How can a binder grip a surface that mixes oily side chains, exposed backbone and acidic groups, much of it on loops? Covering the oily parts is generally favorable, but polar groups stripped of water need new partners. This is the problem posed by a site on a FAS1 domain of bovine transforming growth factor-beta-induced protein ig-h3.

Target sequence: MGTVMDVLKGDNRFSMLVAAIQSAGLTETLNREGVYTVFAPTNEAFQALPRGELNKLMGNAKELANILKYHVGDEILVSGGIGALVRLKSLQGDKLEVSSKNNVVSVNKEPVAEVDIMATNGVVHAISSVL

Starting minibinder, 71 residues: MTRKDNLVAVYKQLGMDEEEIEKAELNPSDVKRLIRIAKRRAKKYKKGSKRRRFYIHLRYFLEDLLRKLEQ

In silico complex, binder last:
Amino acid sequence: MGTVMDVLKGDNRFSMLVAAIQSAGLTETLNREGVYTVFAPTNEAFQALPRGELNKLMGNAKELANILKYHVGDEILVSGGIGALVRLKSLQGDKLEVSSKNNVVSVNKEPVAEVDIMATNGVVHAISSVL
Amino acid sequence: MTRKDNLVAVYKQLGMDEEEIEKAELNPSDVKRLIRIAKRRAKKYKKGSKRRRFYIHLRYFLEDLLRKLEQ
């Protein structure tokens, strides 16, 4: 068991995210000492983007890095720590709205598919759409 | 990820030694002990700090795990 990056690499659901992180030059950032919350889009989440949008996203490393940084919170947030609403600051600078209602966790009103995948430097939550 | 894998990650986050990590088991008494450790660790840090929130969230995860084990 390892960092959030190791968790992502070890799970086939996140292979497109891992490739995106590597292409954007963020691998070292997510392996660095610190505590992170990663809202991790699955391969299905990437494939739900219109084909042209996915190609455009993957073709611009600087823009990709900013989008991926928005998926990463700068402190730990586990599902049990979410009351009605928490605003979590992302590495991109903007805030994520994380909520819990009827034991369903959502980020920016999109349901989280799997919560609390714990890592040595944070937590991963699997999501079904790119934020 | 299994519940055991998540528990091991928490042991590492709390800085437990390798011997203790190898013996990690999904049982209520071990989880209760970890909750006490997380509570104690949180108190070492300033209220409102990221470090304090880190240990508070480990506690929340462990409390949720304990609830599941006792069902």

All structures and outcomes here are computed, and none has been confirmed by experiment. Each variant edits the parent sequence, meaning the best binder so far, and is compared with it. Residues belong to the binder unless marked as the target's.

## Variant 1

What happens on changing His57 to Phe and Phe61 to Lys, both in helix 4?

Prediction: The pair is expected to reduce affinity sharply, and no reliable complex emerges. In the parent sequence, His57 hydrogen-bonds to the backbone of target Val78, while Phe61 rests against target Val78, Asp116 and Met118. Phenylalanine's side chain cannot make that bond, and lysine brings charge to a largely oily patch, so either edit could be responsible.

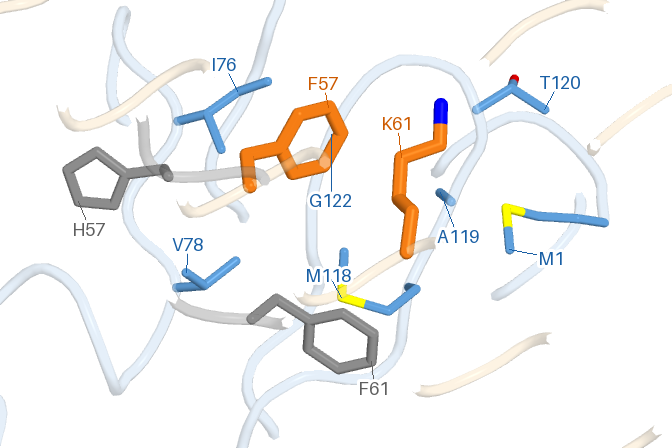
His57 to Phe and Phe61 to Lys with target Ile76, Val78 and Met118; old side chains are gray, new ones orange and target residues blue. Each close-up shows one of several predicted models, with close polar atoms joined by dashes; the description keeps to bonds found in a majority of the models.

## Variant 2

How does the binder fare with Ile21 to Val and His57 to Gln?

Prediction: These edits are expected to enhance affinity greatly, and both are kept. Gln57 retains the backbone bond to target Val78 and the packing along target Ile76, Leu77 and Val78, giving up target Gly81. Position 21, in helix 2, makes no lasting contact either way, so glutamine is the likelier cause, though the contacts do not explain the gain.

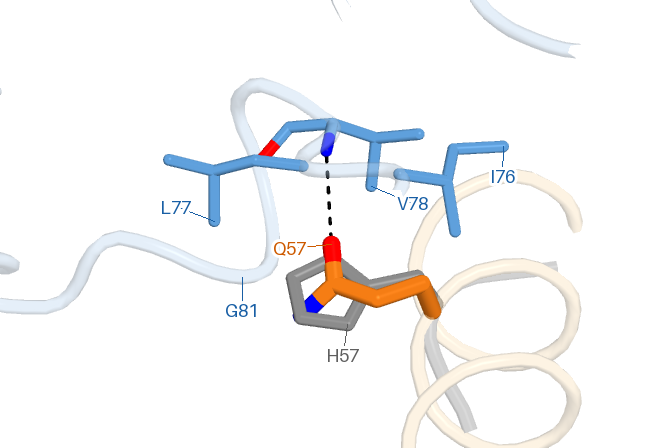
His57 to Gln with target Ile76, Leu77, Val78 and Gly81.

## Variant 3

What follows from Tyr11 to Met in helix 1 and Gly15 to Lys in the next loop?

Prediction: The combination is predicted to be advantageous and joins the parent sequence. Position 11 has no stable target contact before or after, and Lys15 only grazes target Glu33. Weak charge attraction is possible, but the cause is unclear.

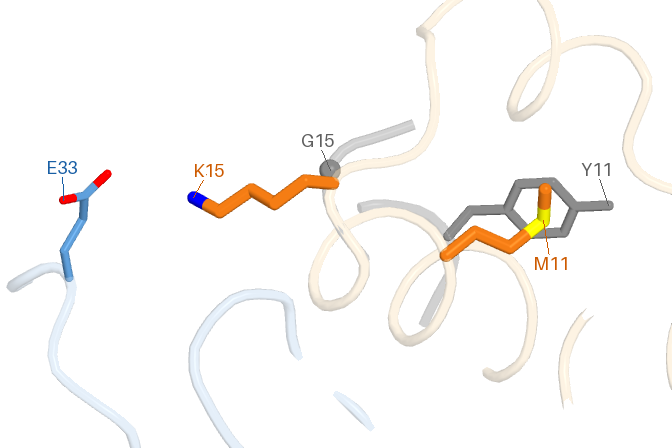
Gly15 to Lys and Tyr11 to Met with target Glu33.

## Variant 4

What about Met1 to His at the binder's tip, with Gln13 to Phe in helix 1?

Prediction: This variant is predicted to be very damaging. His1 keeps target Ile117 but loses target Met1. Phe13 still touches target Thr120, without glutamine's bonds to the backbone of target Ala119 and Gly122. Ala9 and Lys12 also lose packing, suggesting that helix 1 sits less snugly.

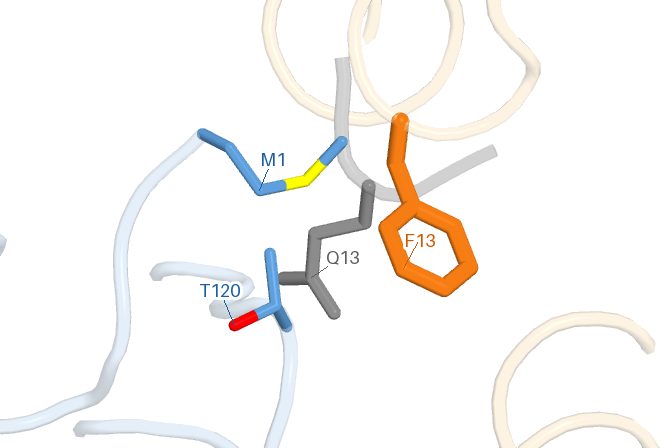
Gln13 to Phe with target Met1 and Thr120, the old binder overlaid on the new pose.

## Variant 5

How do Gln13 to Met and Arg51 to Lys affect the design?

Prediction: They are expected to enhance affinity, and both carry forward. Met13 gives up the same backbone bonds but reaches target Ile76 as well as Thr120, so flexible hydrophobic packing may outweigh those bonds. Position 51, in helix 4, makes no persistent contact in either form.

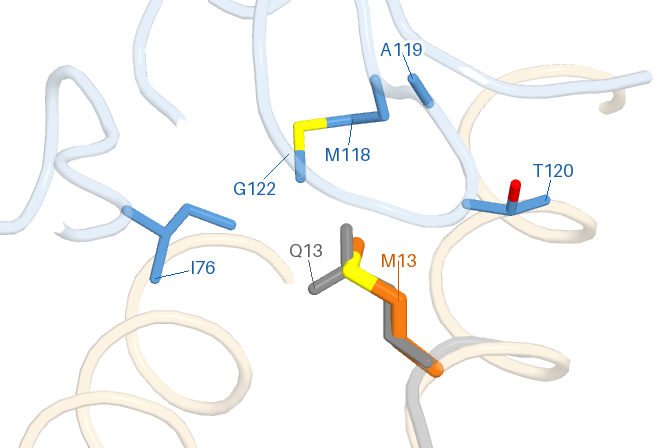
Gln13 to Met with target Ile76, Ala119, Thr120 and Gly122.

## Variant 6

What do Gln57 to Leu and Tyr60 to Leu do?

Prediction: Together they are predicted to be severely damaging, leaving the binder's placement uncertain. Leucine cannot reproduce the hydrogen bond from Gln57 to target Val78, and it may cover target Gly80 and Gly81 less well than the flat ring of Tyr60.

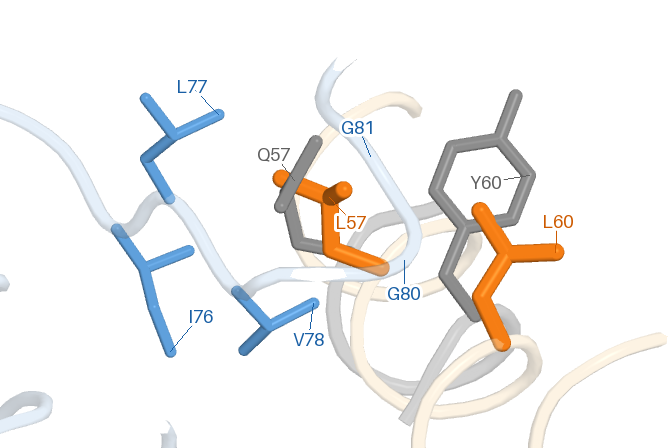
Gln57 to Leu and Tyr60 to Leu with target Val78, Gly80 and Gly81.

## Variant 7

What if two side chains shrink, Met13 to Val and Gln57 to Ala?

Prediction: Expected affinity falls steeply. Val13 no longer reaches target Ile76, and Ala57 touches target Ile76 and Val78 without the backbone bond. Ala9 and Lys12 lose packing too. A new bond from Lys50 to the backbone of target Asp74 apparently cannot compensate.

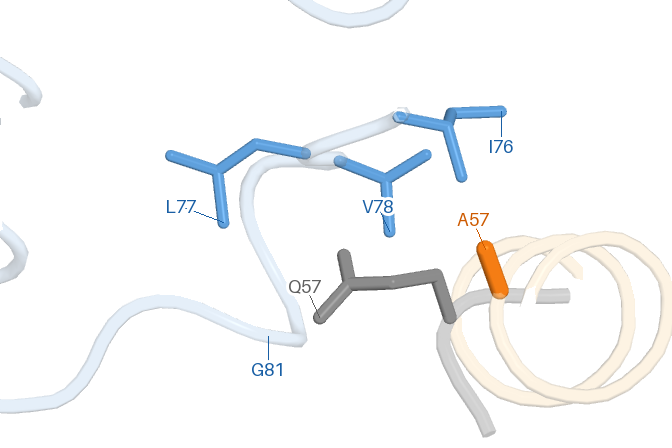
Gln57 to Ala with target Ile76, Leu77 and Val78.

## Variant 8

What comes of Lys50 to His and Asp64 to His, both in helix 4?

Prediction: The edits are expected to reduce affinity greatly. His50 loses the salt bridge to target Asp74 and only skims target Glu75. His64 removes a negative charge near target Asp116, but any relief seems too small to offset the loss.

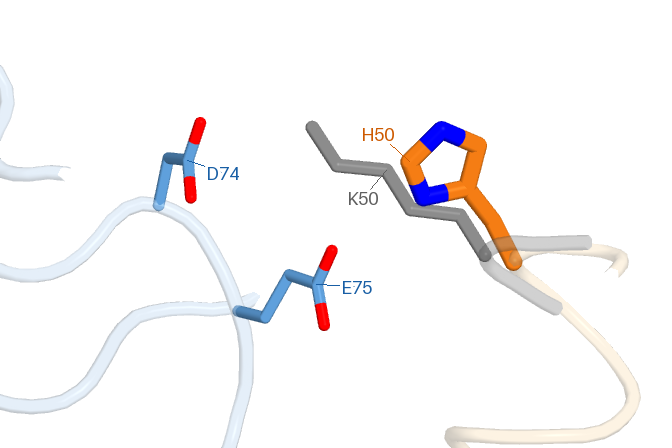
Lys50 to His with target Asp74 and Glu75.

## Variant 9

How does Asn6 to Trp, in helix 1, combine with Tyr60 to Ser?

Prediction: The pairing is predicted to be damaging. Trp6 lies against target Ile117 and Met118 but lacks asparagine's bonds to the backbone of target Asp116 and Met118. Ser60 scarcely reaches the target glycines that tyrosine covers. Either loss could matter.

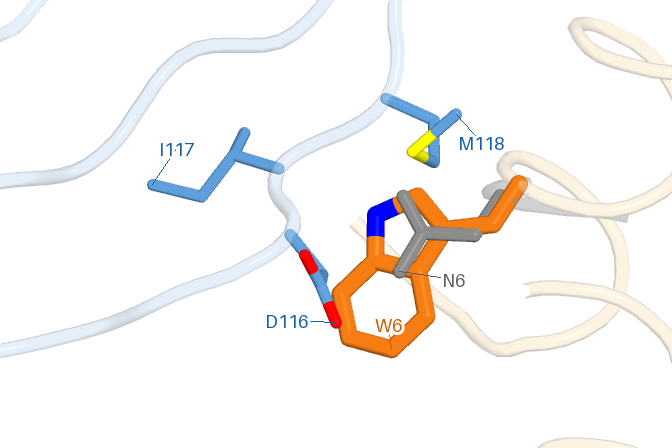
Asn6 to Trp with target Asp116, Ile117 and Met118.

## Variant 10

What is the effect of Asp5 to Val and Lys50 to Asn?

Prediction: This variant is expected to reduce affinity. Neutral Asn50 loses hold of target Asp74 and Glu75, again suggesting a role for positive charge. In helix 1, Val5 retains only a faint contact with target Met1, which now meets binder Lys12 in place of binder Met1.

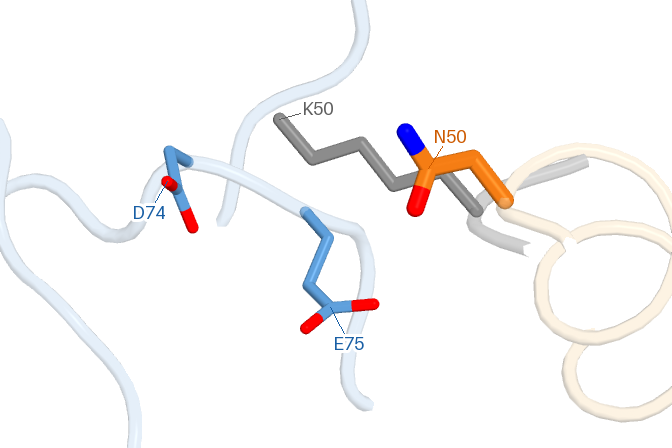
Lys50 to Asn with target Asp74 and Glu75.

## Variant 11

What if charges enter through Ala9 to Glu and Gln57 to Arg?

Prediction: The result is predicted to be highly damaging. Arg57 gains a salt bridge to target Glu75, but its backbone bond moves from target Val78 to Ile76. Glu9 keeps alanine's contacts with target Met1, Met118 and Ala119, where partly burying a charge may be costly.

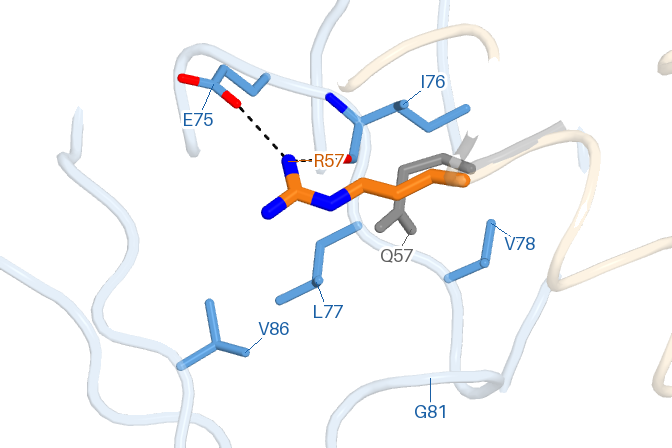
Gln57 to Arg with target Glu75, Ile76, Leu77 and Val78.

## Variant 12

How does the design respond to Val8 to Asp and Phe54 to Ile?

Prediction: The edits are predicted to be tolerated, with no clear gain, so the parent sequence stands. Ile54 covers target Val35 and Ile76 as phenylalanine does, suggesting that a ring is optional. Asp8 drops a marginal contact with target Met1. Elsewhere, Lys50 loses its salt bridge, perhaps offset by a new bond from Asp64 to the backbone of target Gly80.

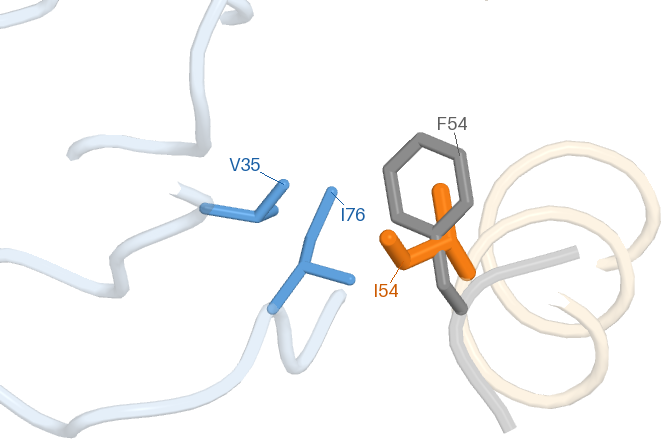
Phe54 to Ile with target Val35 and Ile76.

## Variant 13

What happens with Ala9 to Leu and Arg53 to Lys?

Prediction: A large reduction in affinity is expected. Lys53 preserves the salt bridge to target Glu75, whereas Leu9 keeps target Met118 but loses target Met1 and Ala119. Binder Met1, Lys12 and Met13 also shed contacts, so added bulk may be displacing helix 1.

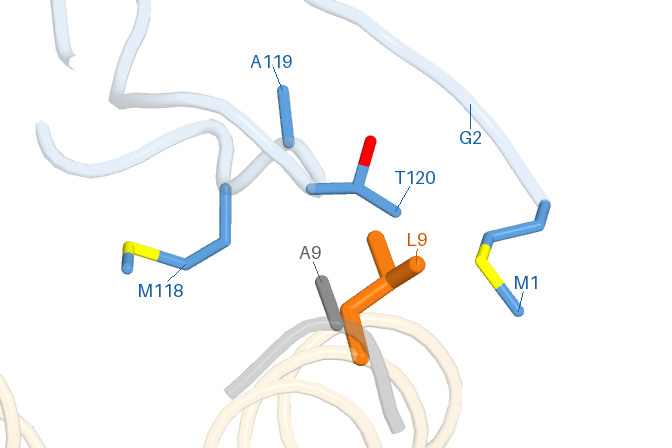
Ala9 to Leu with target Met1, Met118 and Ala119.

## Variant 14

And with Ala9 to Gln and Arg53 to Met?

Prediction: These edits are also predicted to be very damaging. Gln9 keeps alanine's packing and adds bonds to the backbone of target Gly2 and Met118, yet Met13 slips off target Ile76. Uncharged Met53 forfeits the bridge to target Glu75. Crowding and lost charge are both plausible causes.

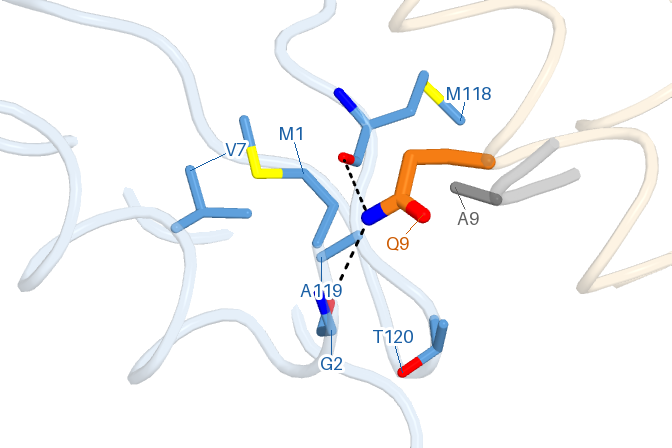
Ala9 to Gln with target Met1, Gly2, Met118 and Ala119.

## Variant 15

Where do Lys12 to Asn and Phe61 to Leu lead?

Prediction: They are expected to reduce affinity substantially. Asn12 loses target Thr120, while Leu61 keeps phenylalanine's partners. Val10 leaves target Met118 and Met13 gains target Met118, Asn121 and Gly122, hinting at an unfavorable shift of helix 1.

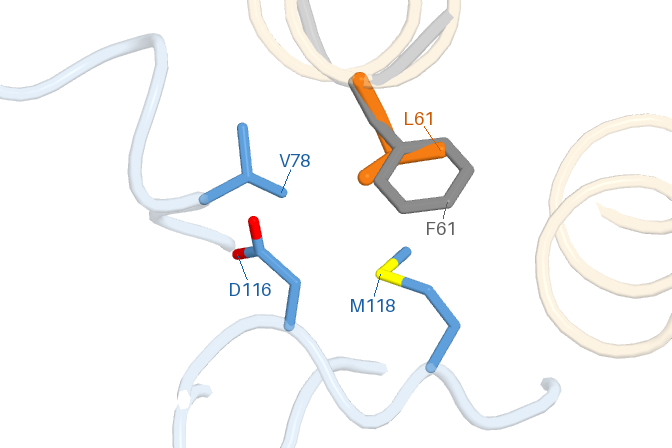
Phe61 to Leu with target Val78, Asp116 and Met118.

## Variant 16

What results from Leu58 to Phe and Tyr60 to Val?

Prediction: The exchange is predicted to be strongly damaging. Phe58 meets target Ile76 more fully than leucine does, but Val60 keeps only target Gly80 and loses Gly81. Glycines leave backbone exposed, which a broad ring probably covers better.

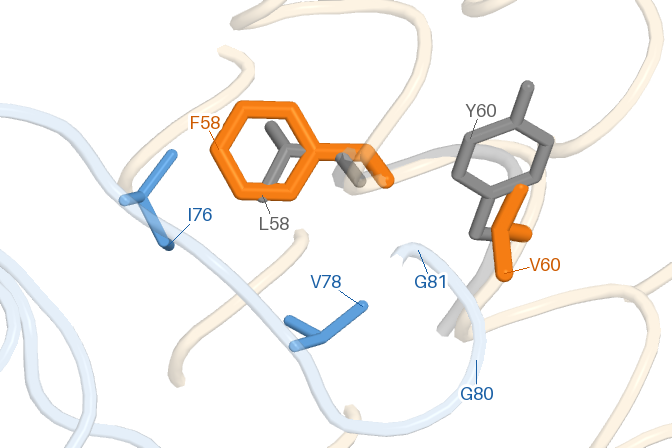
Tyr60 to Val and Leu58 to Phe with target Ile76, Gly80 and Gly81.

## Variant 17

How do Lys50 to Arg and Gln57 to Leu fare together?

Prediction: Expected affinity drops sharply, and no dependable bound arrangement is found. Arginine retains the charge that pairs with target Asp74, so suspicion falls on Leu57, whose side chain cannot hydrogen-bond to target Val78.

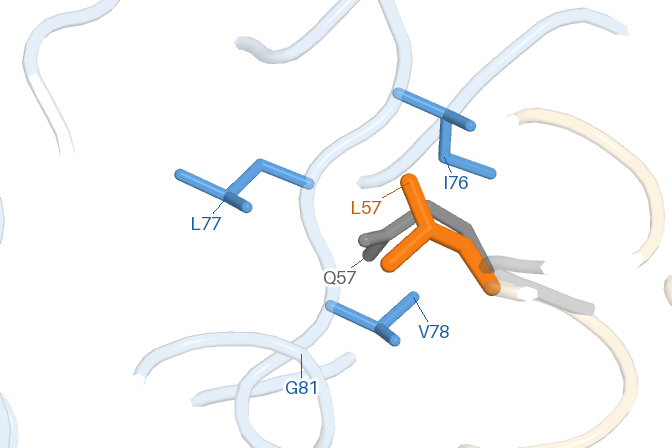
Gln57 to Leu with target Ile76, Leu77 and Val78.

## What the target wants

The best design is variant 5, carrying Tyr11 to Met, Gln13 to Met, Gly15 to Lys, Ile21 to Val, Arg51 to Lys and His57 to Gln. Its interface is confidently modelled, and its predicted affinity is far above that of the start.

Final sequence: MTRKDNLVAVMKMLKMDEEEVEKAELNPSDVKRLIRIAKRRAKKYKKGSKKRRFYIQLRYFLEDLLRKLEQ

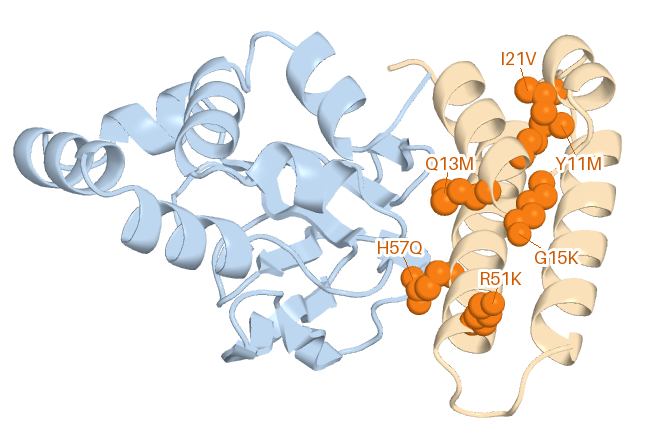
The final complex, with the target pale blue, the binder pale orange and side chains that differ from the start as orange spheres.

Because the edits come in pairs, preferences at single positions are inferences. In helix 4, the predictions favor Gln57 bonding to the backbone of target Val78, Tyr60 over target Gly80 and Gly81, and Phe61 against target Val78 and Met118. Position 54 accepts either hydrophobic residue tried. Lys50 and Arg53 complement target Asp74 and Glu75, although one tolerated variant loses the Lys50 bridge.

In helix 1, the predictions favor Asn6 for backbone hydrogen bonds, a small Ala9, Lys12 against target Thr120 and a flexible, hydrophobic Met13 reaching target Ile76. They argue against enlarging position 9, replacing the rings at 60 and 61, removing positive charge at 50 or 53, and giving position 57 a side chain that loses the hydrogen bond to target Val78.